# Side-chain changes in a minibinder against a cystatin domain-containing protein

The target was a cystatin domain-containing protein from Coluteocarpeae.

Target sequence: MGEPGAPDWTAADTLHVFMRLRCEPEDIPEDVLNPFGKGPYLSLEEELRLINKQVEDSEGFDINFKEFRDIYNYQPVDFDDKEYVMPPETHGELMDRLSRDSLEIYNERKGTRFELVKVFKANYHETGIPATMYFITFQGKDPSDDDEPKDFRAKVCHFSYSPNKYHSCELKPVKNVHFIETEEQEYAKKRRLAEELSNAGK

Starting binder sequence: MSEIIKFLFDLLHSVLAFIIPTKKEREEFKELYKEAQEQYLSGVTDEEVDPDLVERVISFTVKVFTSRLKRLQ

Modelled complex:
Amino acid sequence: MGEPGAPDWTAADTLHVFMRLRCEPEDIPEDVLNPFGKGPYLSLEEELRLINKQVEDSEGFDINFKEFRDIYNYQPVDFDDKEYVMPPETHGELMDRLSRDSLEIYNERKGTRFELVKVFKANYHETGIPATMYFITFQGKDPSDDDEPKDFRAKVCHFSYSPNKYHSCELKPVKNVHFIETEEQEYAKKRRLAEELSNAGK
Amino acid sequence: MSEIIKFLFDLLHSVLAFIIPTKKEREEFKELYKEAQEQYLSGVTDEEVDPDLVERVISFTVKVFTSRLKRLQ
Repeated sequence: MGEPGAPDWTAADTLHVFMRLRCEPEDIPEDVLNPFGKGPYLSLEEELRLINKQVEDSEGFDINFKEFRDIYNYQPVDFDDKEYVMPPETHGELMDRLSRDSLEIYNERKGTRFELVKVFKANYHETGIPATMYFITFQGKDPSDDDEPKDFRAKVCHFSYSPNKYHSCELKPVKNVHFIETEEQEYAKKRRLAEELSNAGK
Repeated sequence: MSEIIKFLFDLLHSVLAFIIPTKKEREEFKELYKEAQEQYLSGVTDEEVDPDLVERVISFTVKVFTSRLKRLQ
């Protein structure tokens, strides 16, 4: 019998936003404090309130990261990233794989035959070491249906050493997502590029 | 496929997920990650993993977390 009340960090519950652990204030890299060269930012208290509201309102799927410093546990996926994944996959290839698996589960449950068309964007946070919670927005098309492709969102807890937990896969509530893909990837790349330029000077 | 190297990746990923690194720490992370990646892709077994790499990844991880946790008064 397990301990009563022990949290399951890999559960479907939406995790609150918190700040990542920092060094001395004077040692914080400038690219973290001003990743897009845009300022001034709001106070940390105000920022935390706003990003928490976006997480709560969208269940973690829709966060406008350009409004915030790169100091929080929720982060956007850069599809070209090779460091927050097991080689030889890129982070984007992992998103493709998790989306296809989620869609297979959806298809079995619903009796459909959706196939992955494209992943638009994804957000992530660490959830219980070593597990990552992914919030993936993607498009699927059922070839047996003449309708246009449909937008999906899936929540997946990914482990390096055990089977993934596929918490949910559902049709995305109607929102205009066509413009999100390019903008989201541009911001994810800019956050990663700022870090890479800081290191590339070596 | 080495379970030890996978564990090292888990430690390094936890740094990325929970730590705002200094520039110096990012440089050390990149070096350790590259070494771990090279051994992983070469297919070393657990017995073949470089013990110096294991010690350095663990030491790096403990150091960065310990310094931050001391500041959380």

Nothing was measured; all structures and outcomes described here were computed predictions.

## Glutamine 37 to tryptophan, arginine 68 to methionine

These binder changes were predicted to reduce binding sharply. In the starting design, Gln37 in helix 2 lay against target Pro87, and Arg68 in helix 3 against target Leu21, Arg22 and Cys23. The variant could not be placed reliably, leaving the cause unclear, and the starting design remained the current lead.

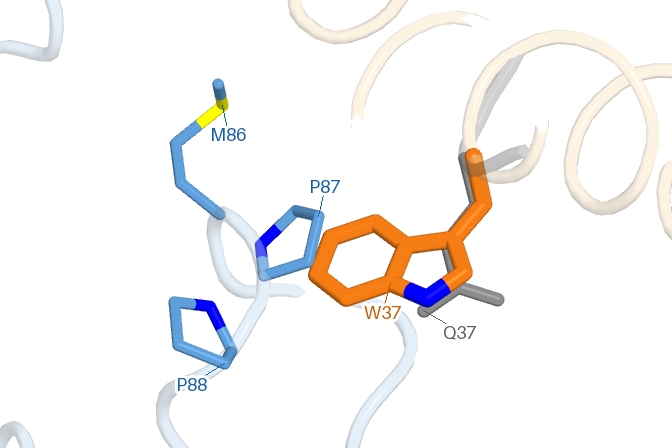
Glutamine 37 to tryptophan, overlaid on the earlier pose, with the old side chain gray, the new one orange, and target Met86, Pro87 and Pro88 blue. Dashes in these pictures mark polar contacts in a single prediction; some don't hold up in repeat predictions, and the text doesn't count them.

## Phenylalanine 9 to leucine, isoleucine 19 to serine

This variant was expected to bind about as well as the current lead. In helix 1, the smaller leucine still reached target Met86 and Pro87. In the following loop, serine gave up packing against target Leu21 but preserved the backbone hydrogen bond to target Arg20. Neither change was kept.

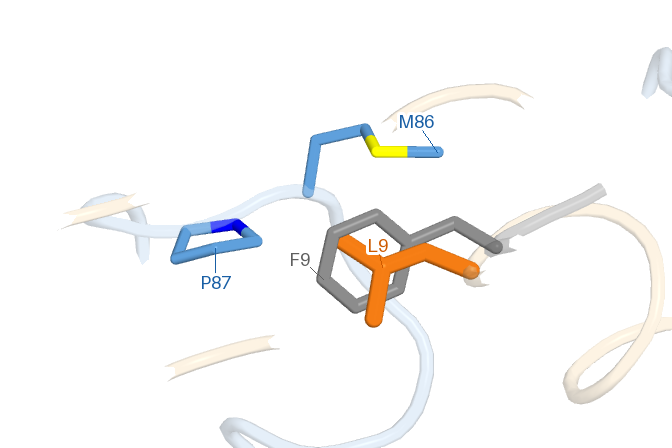
Phenylalanine 9 to leucine, beside target Met86 and Pro87.

## Lysine 23 to arginine, arginine 68 to glutamate

Predicted binding strength fell far below the current lead's, and the pair was dropped. Binder Lys23 had only grazed the target, whereas Arg68 had rested on target Leu21 through Cys23. Glutamate may have been repelled by nearby target Glu24, but no dependable structure emerged to support this.

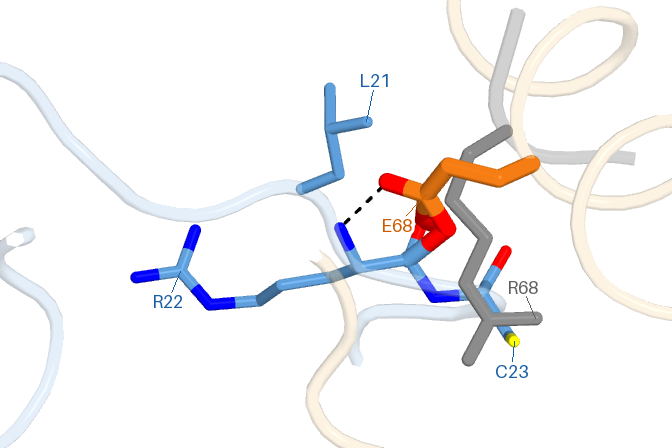
Arginine 68 to glutamate, with target Leu21, Arg22 and Cys23.

## Histidine 13 to arginine, serine 14 to methionine, leucine 16 to lysine

With these helix 1 changes, the binder was predicted to bind more tightly, and it became the current lead. Position 13 exchanged contacts with target Glu83, Tyr84 and Val85 for a salt bridge to target Glu126. Methionine reached target Gly128 where serine had lacked a steady partner, and lysine preserved leucine's contact with target Tyr84. Charge pairing and added packing may both have helped.

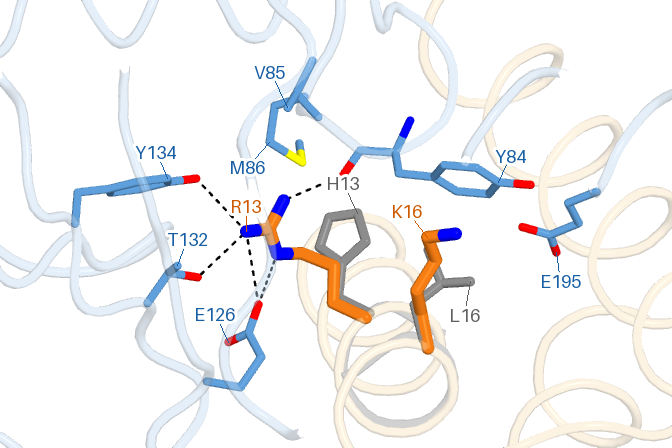
Histidine 13 to arginine and leucine 16 to lysine, with target residues including Tyr84 and Glu126.

## Alanine 17 to methionine, arginine 26 to lysine

In the model, this step disfavored complex formation, and it was not kept. Methionine extended alanine's contact with target Glu126 to target Trp9, Phe18 and Thr127. In helix 2, lysine retained the salt bridge to target Asp31 but lost arginine's packing and its hydrogen bonds to target Ser198 and Asn199. An amine probably could not replace the broader guanidinium group.

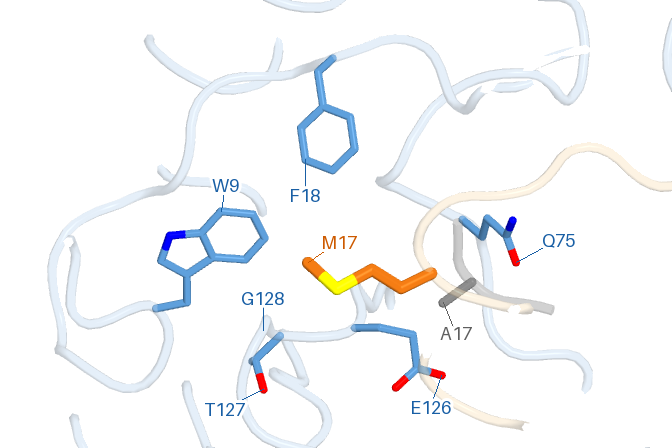
Alanine 17 to methionine, near target Trp9, Phe18, Glu126 and Thr127.

## Arginine 13 to histidine, arginine 26 to glutamate, arginine 71 to lysine

The prediction was reduced binding, so the current lead stood. Histidine moved against target Ile129 and Pro130, without arginine's bridge to target Glu126. Glutamate found no stable partner, plausibly because target Asp31 and Glu195 shared its charge. Lysine in helix 3 maintained the salt bridge to target Glu24.

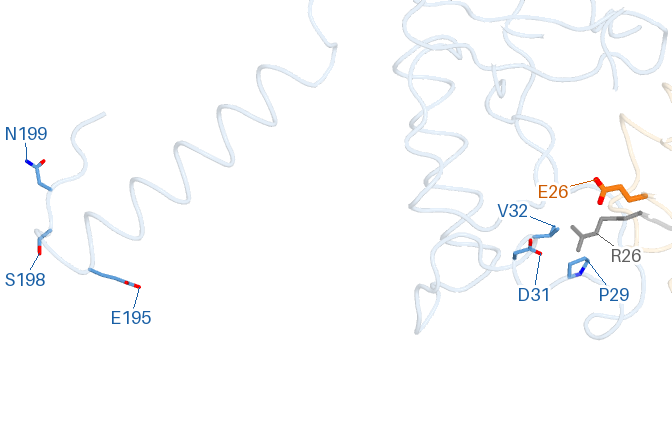
Arginine 26 to glutamate, near target Asp31, Glu195 and Asn199.

## Arginine 26 to methionine, arginine 68 to lysine

This variant was expected to bind less tightly than the current lead and was set aside. Methionine still touched target Glu195 and Asn199, but arginine's salt bridge and hydrogen bonds were gone. Since binder Lys68 kept its predecessor's partners, the polar losses at position 26 seemed the likelier cause.

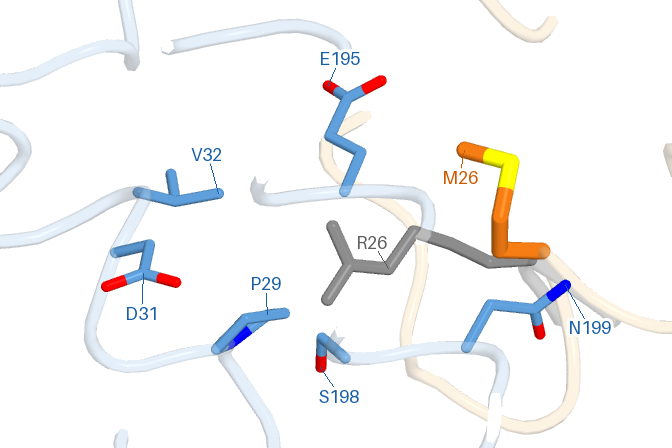
Arginine 26 to methionine, near target Asp31, Glu195 and Asn199.

## Alanine 17 to leucine, phenylalanine 29 to tyrosine

Computed binding strength was lower than for the current lead, which was retained. Leucine added contact with target Tyr124, while tyrosine in helix 2 lost phenylalanine's packing against target Tyr84. Either the extra bulk or the new hydroxyl may have fitted poorly.

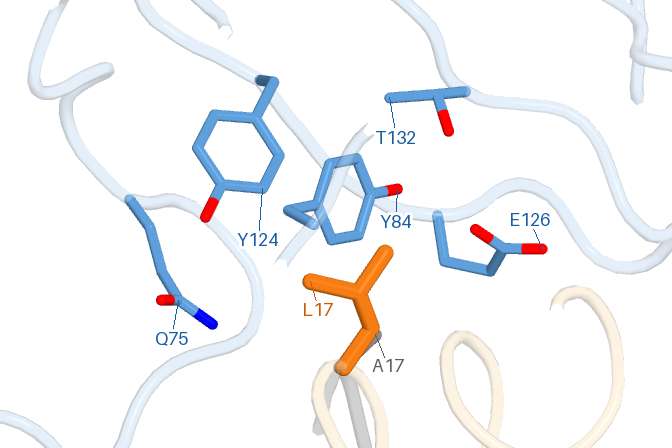
Alanine 17 to leucine, near target Tyr84, Tyr124 and Glu126.

## Arginine 13 to tyrosine, alanine 17 to aspartate

Once these changes were made, the modelled binder held the target more loosely, and both were discarded. Tyrosine lay against target Glu126 and Pro130 but could not reproduce arginine's salt bridge. Aspartate put a negative charge beside that same glutamate, probably a poorer neighbor than neutral alanine.

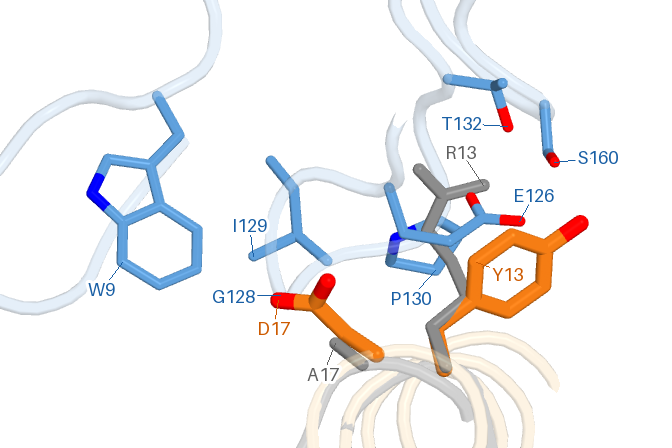
Arginine 13 to tyrosine and alanine 17 to aspartate near target Glu126 and Pro130, with the old binder overlaid on the new pose.

## Aspartate 10 to valine, arginine 13 to asparagine, isoleucine 20 to tryptophan

These changes were predicted to disfavor complex formation strongly and were dropped. Valine lost aspartate's hydrogen bond to target Ser160, and asparagine lost the bridge to target Glu126. In the binder's loop, tryptophan traded packing against target Leu21, Val32 and Ile71 for Ile28 and Leu33. The binder shifted, perhaps to accommodate the large ring.

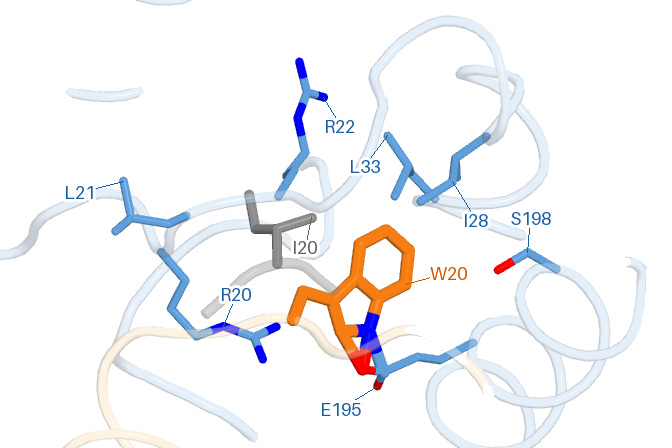
Isoleucine 20 to tryptophan, near target Leu21, Ile28 and Leu33.

## Phenylalanine 9 to leucine, aspartate 10 to serine, tyrosine 33 to arginine

The predicted effect on binding was negligible, and the current lead stayed. Leucine held target Met86 but not Pro87. Serine lost the hydrogen bond to target Ser160, although binder Arg13 formed one, possibly compensating. In helix 2, arginine reproduced tyrosine's hydrogen bonds to the target backbone at Glu83 and Val85.

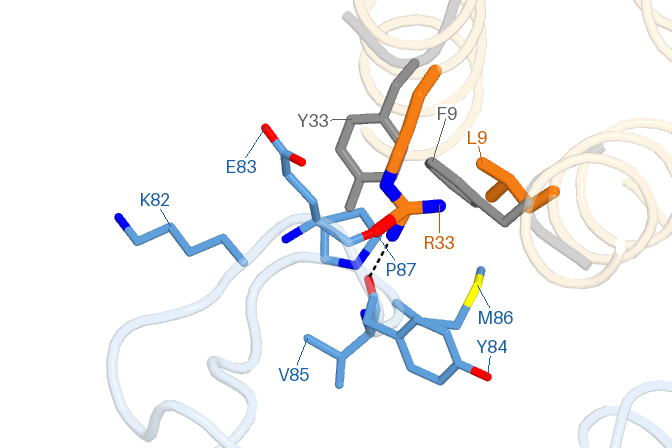
Tyrosine 33 to arginine and phenylalanine 9 to leucine, along target Lys82 through Pro87.

## Methionine 14 to tyrosine, isoleucine 20 to tryptophan

This variant was expected to bind far less tightly than the current lead and was rejected. Methionine had touched target Gly128, and isoleucine had nestled among target Leu21, Val32 and Ile71. The new arrangement was too uncertain to interpret, though another large decline involving tryptophan 20 suggested limited room there.

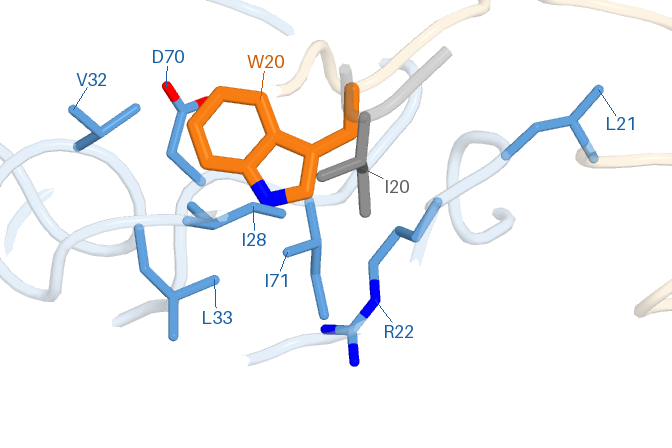
Isoleucine 20 to tryptophan, with target residues including Leu21, Val32 and Ile71.

## Tyrosine 33 to tryptophan, lysine 63 to asparagine

Predicted binding strength rose, making this variant the current lead. Tryptophan kept tyrosine's packing against target Glu83 and Tyr84, while hydrogen bonding to the target backbone moved from Glu83 and Val85 to Lys82. The broader ring may have covered this loop better. Binder position 63 made no lasting target contact in either form, although an indirect contribution remained possible.

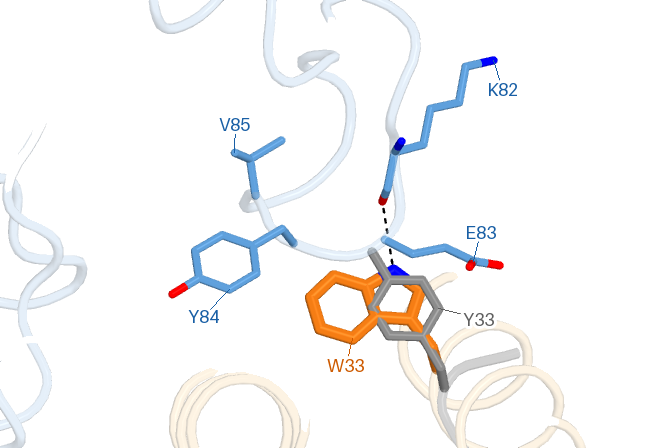
Tyrosine 33 to tryptophan, beside target Lys82 through Val85.

## Arginine 13 to lysine, isoleucine 20 to phenylalanine, lysine 23 to arginine

With these changes, the binder was predicted to bind much more loosely, and none was kept. Position 13, which touched target Tyr84 in the current lead, instead hydrogen-bonded to target Thr132. Phenylalanine kept the backbone hydrogen bond with target Leu21 but no longer packed against it, again suggesting that a ring fitted poorly. Position 23 exchanged target Pro29, Ser198 and Lys202 for Asn199.

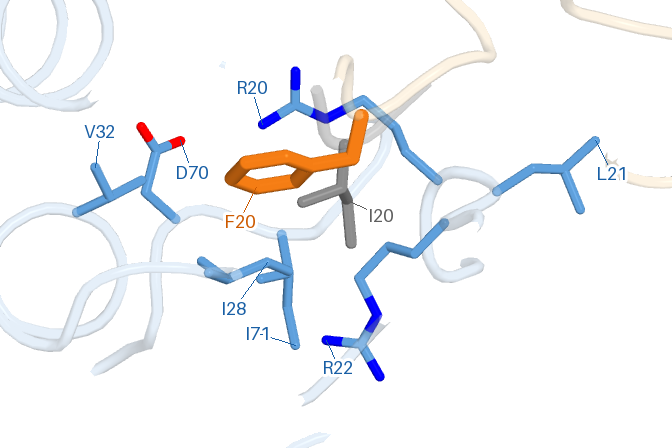
Isoleucine 20 to phenylalanine, near target Leu21, Ile28, Val32 and Ile71.

## Isoleucine 20 to lysine, arginine 68 to tryptophan

This step disfavored complex formation in the model and was not carried forward. Lysine formed salt bridges with target Asp70 and Glu195, but approached the like-charged target Arg20 and lost isoleucine's backbone pairing with target Leu21. Tryptophan shifted its packing from target Leu21 and Cys23 toward target Phe18. Binder Phe18 also lost its backbone bond to target Leu21, so disruption around the loop may have outweighed the new bridges.

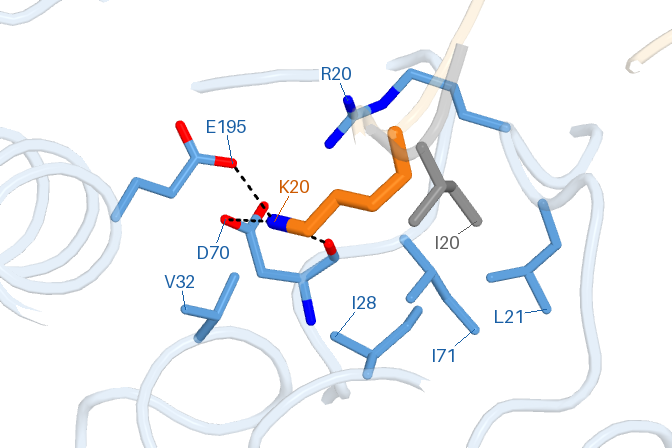
Isoleucine 20 to lysine, near target Arg20, Leu21, Asp70 and Glu195.

## Arginine 13 to histidine, tryptophan 33 to tyrosine

Restoring these starting residues was predicted to reduce binding greatly, so the current lead stood. Histidine lost arginine's hold on target Tyr84 and only brushed target Glu126. Tyrosine still lay against target Glu83 and Tyr84 but lacked the hydrogen bond to target Lys82. Binder Met14 also lost packing, suggesting that the effects spread along helix 1.

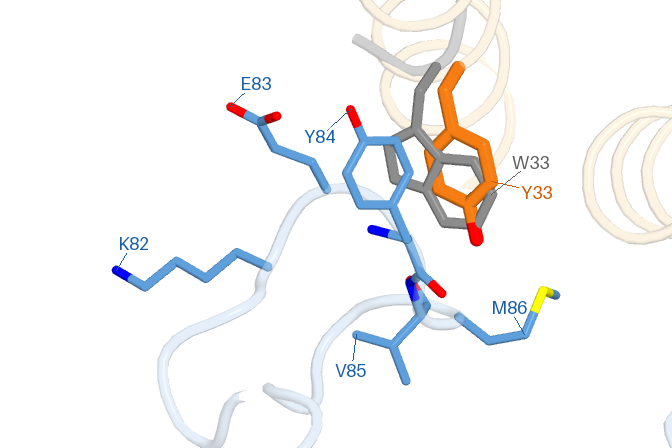
Tryptophan 33 to tyrosine, beside target Lys82 through Met86.

## Phenylalanine 9 to leucine, lysine 16 to arginine

This variant was expected to bind more tightly than the current lead and replaced it. Leucine preserved contact with target Met86 and Pro87. Arginine kept lysine's salt bridge to target Asp81 and, despite nearing target Arg192, added packing against target Tyr84 and hydrogen bonds to the target's Tyr124 and Glu83 backbone. Binder Arg13 regained its bridge to target Glu126. Leucine had previously appeared in neutral steps, making arginine the likelier contributor, though it was never tested alone.

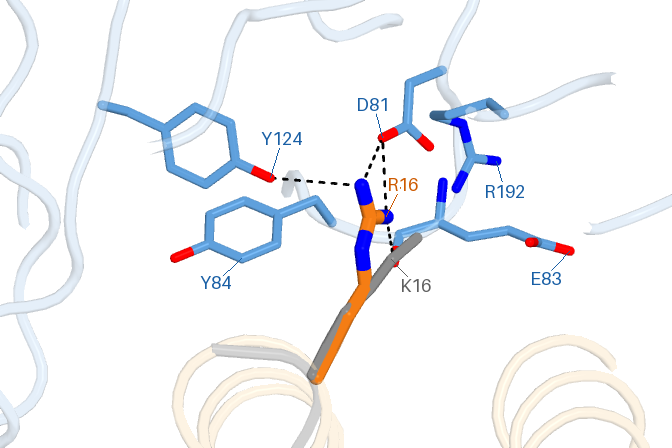
Lysine 16 to arginine, with target Asp81, Glu83, Tyr84, Tyr124 and Arg192.

## The resulting design and the target's preferences

This last variant was the best overall, with predicted binding far better than at the start. It carried the new residues Leu9, Arg13, Met14, Arg16, Trp33 and Asn63.

Final binder sequence: MSEIIKFLLDLLRMVRAFIIPTKKEREEFKELWKEAQEQYLSGVTDEEVDPDLVERVISFTVNVFTSRLKRLQ

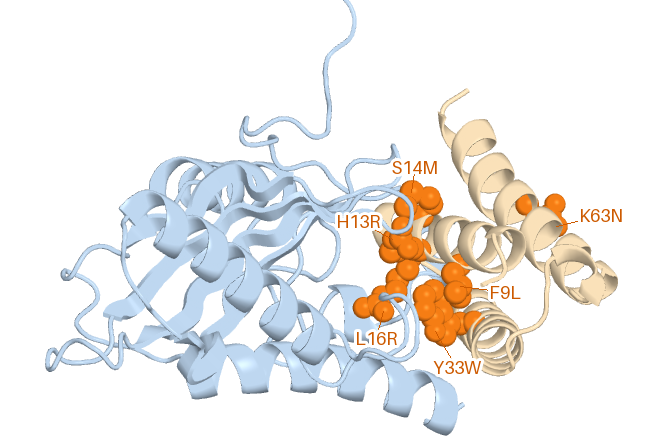
The final complex, with the target pale blue, the binder pale orange, and side chains that differ from the start as orange spheres.

The predictions favored arginine at binder positions 13, 16 and 26, facing target Glu126, Asp81 and Asp31, respectively. They also favored a loop whose backbone paired with target Leu21, with Ile20 fitted beside it and Arg68 packed nearby. In the best design, binder Met14 covered target Gly128 and Trp33 lay along target Lys82 through Val85, while leucine sufficed at position 9.

The predictions went against aromatic residues or lysine at binder position 20, replacements for Arg26 or Arg68, and larger or acidic residues in place of Ala17. Because changes always came in groups, each of these preferences remained an inference.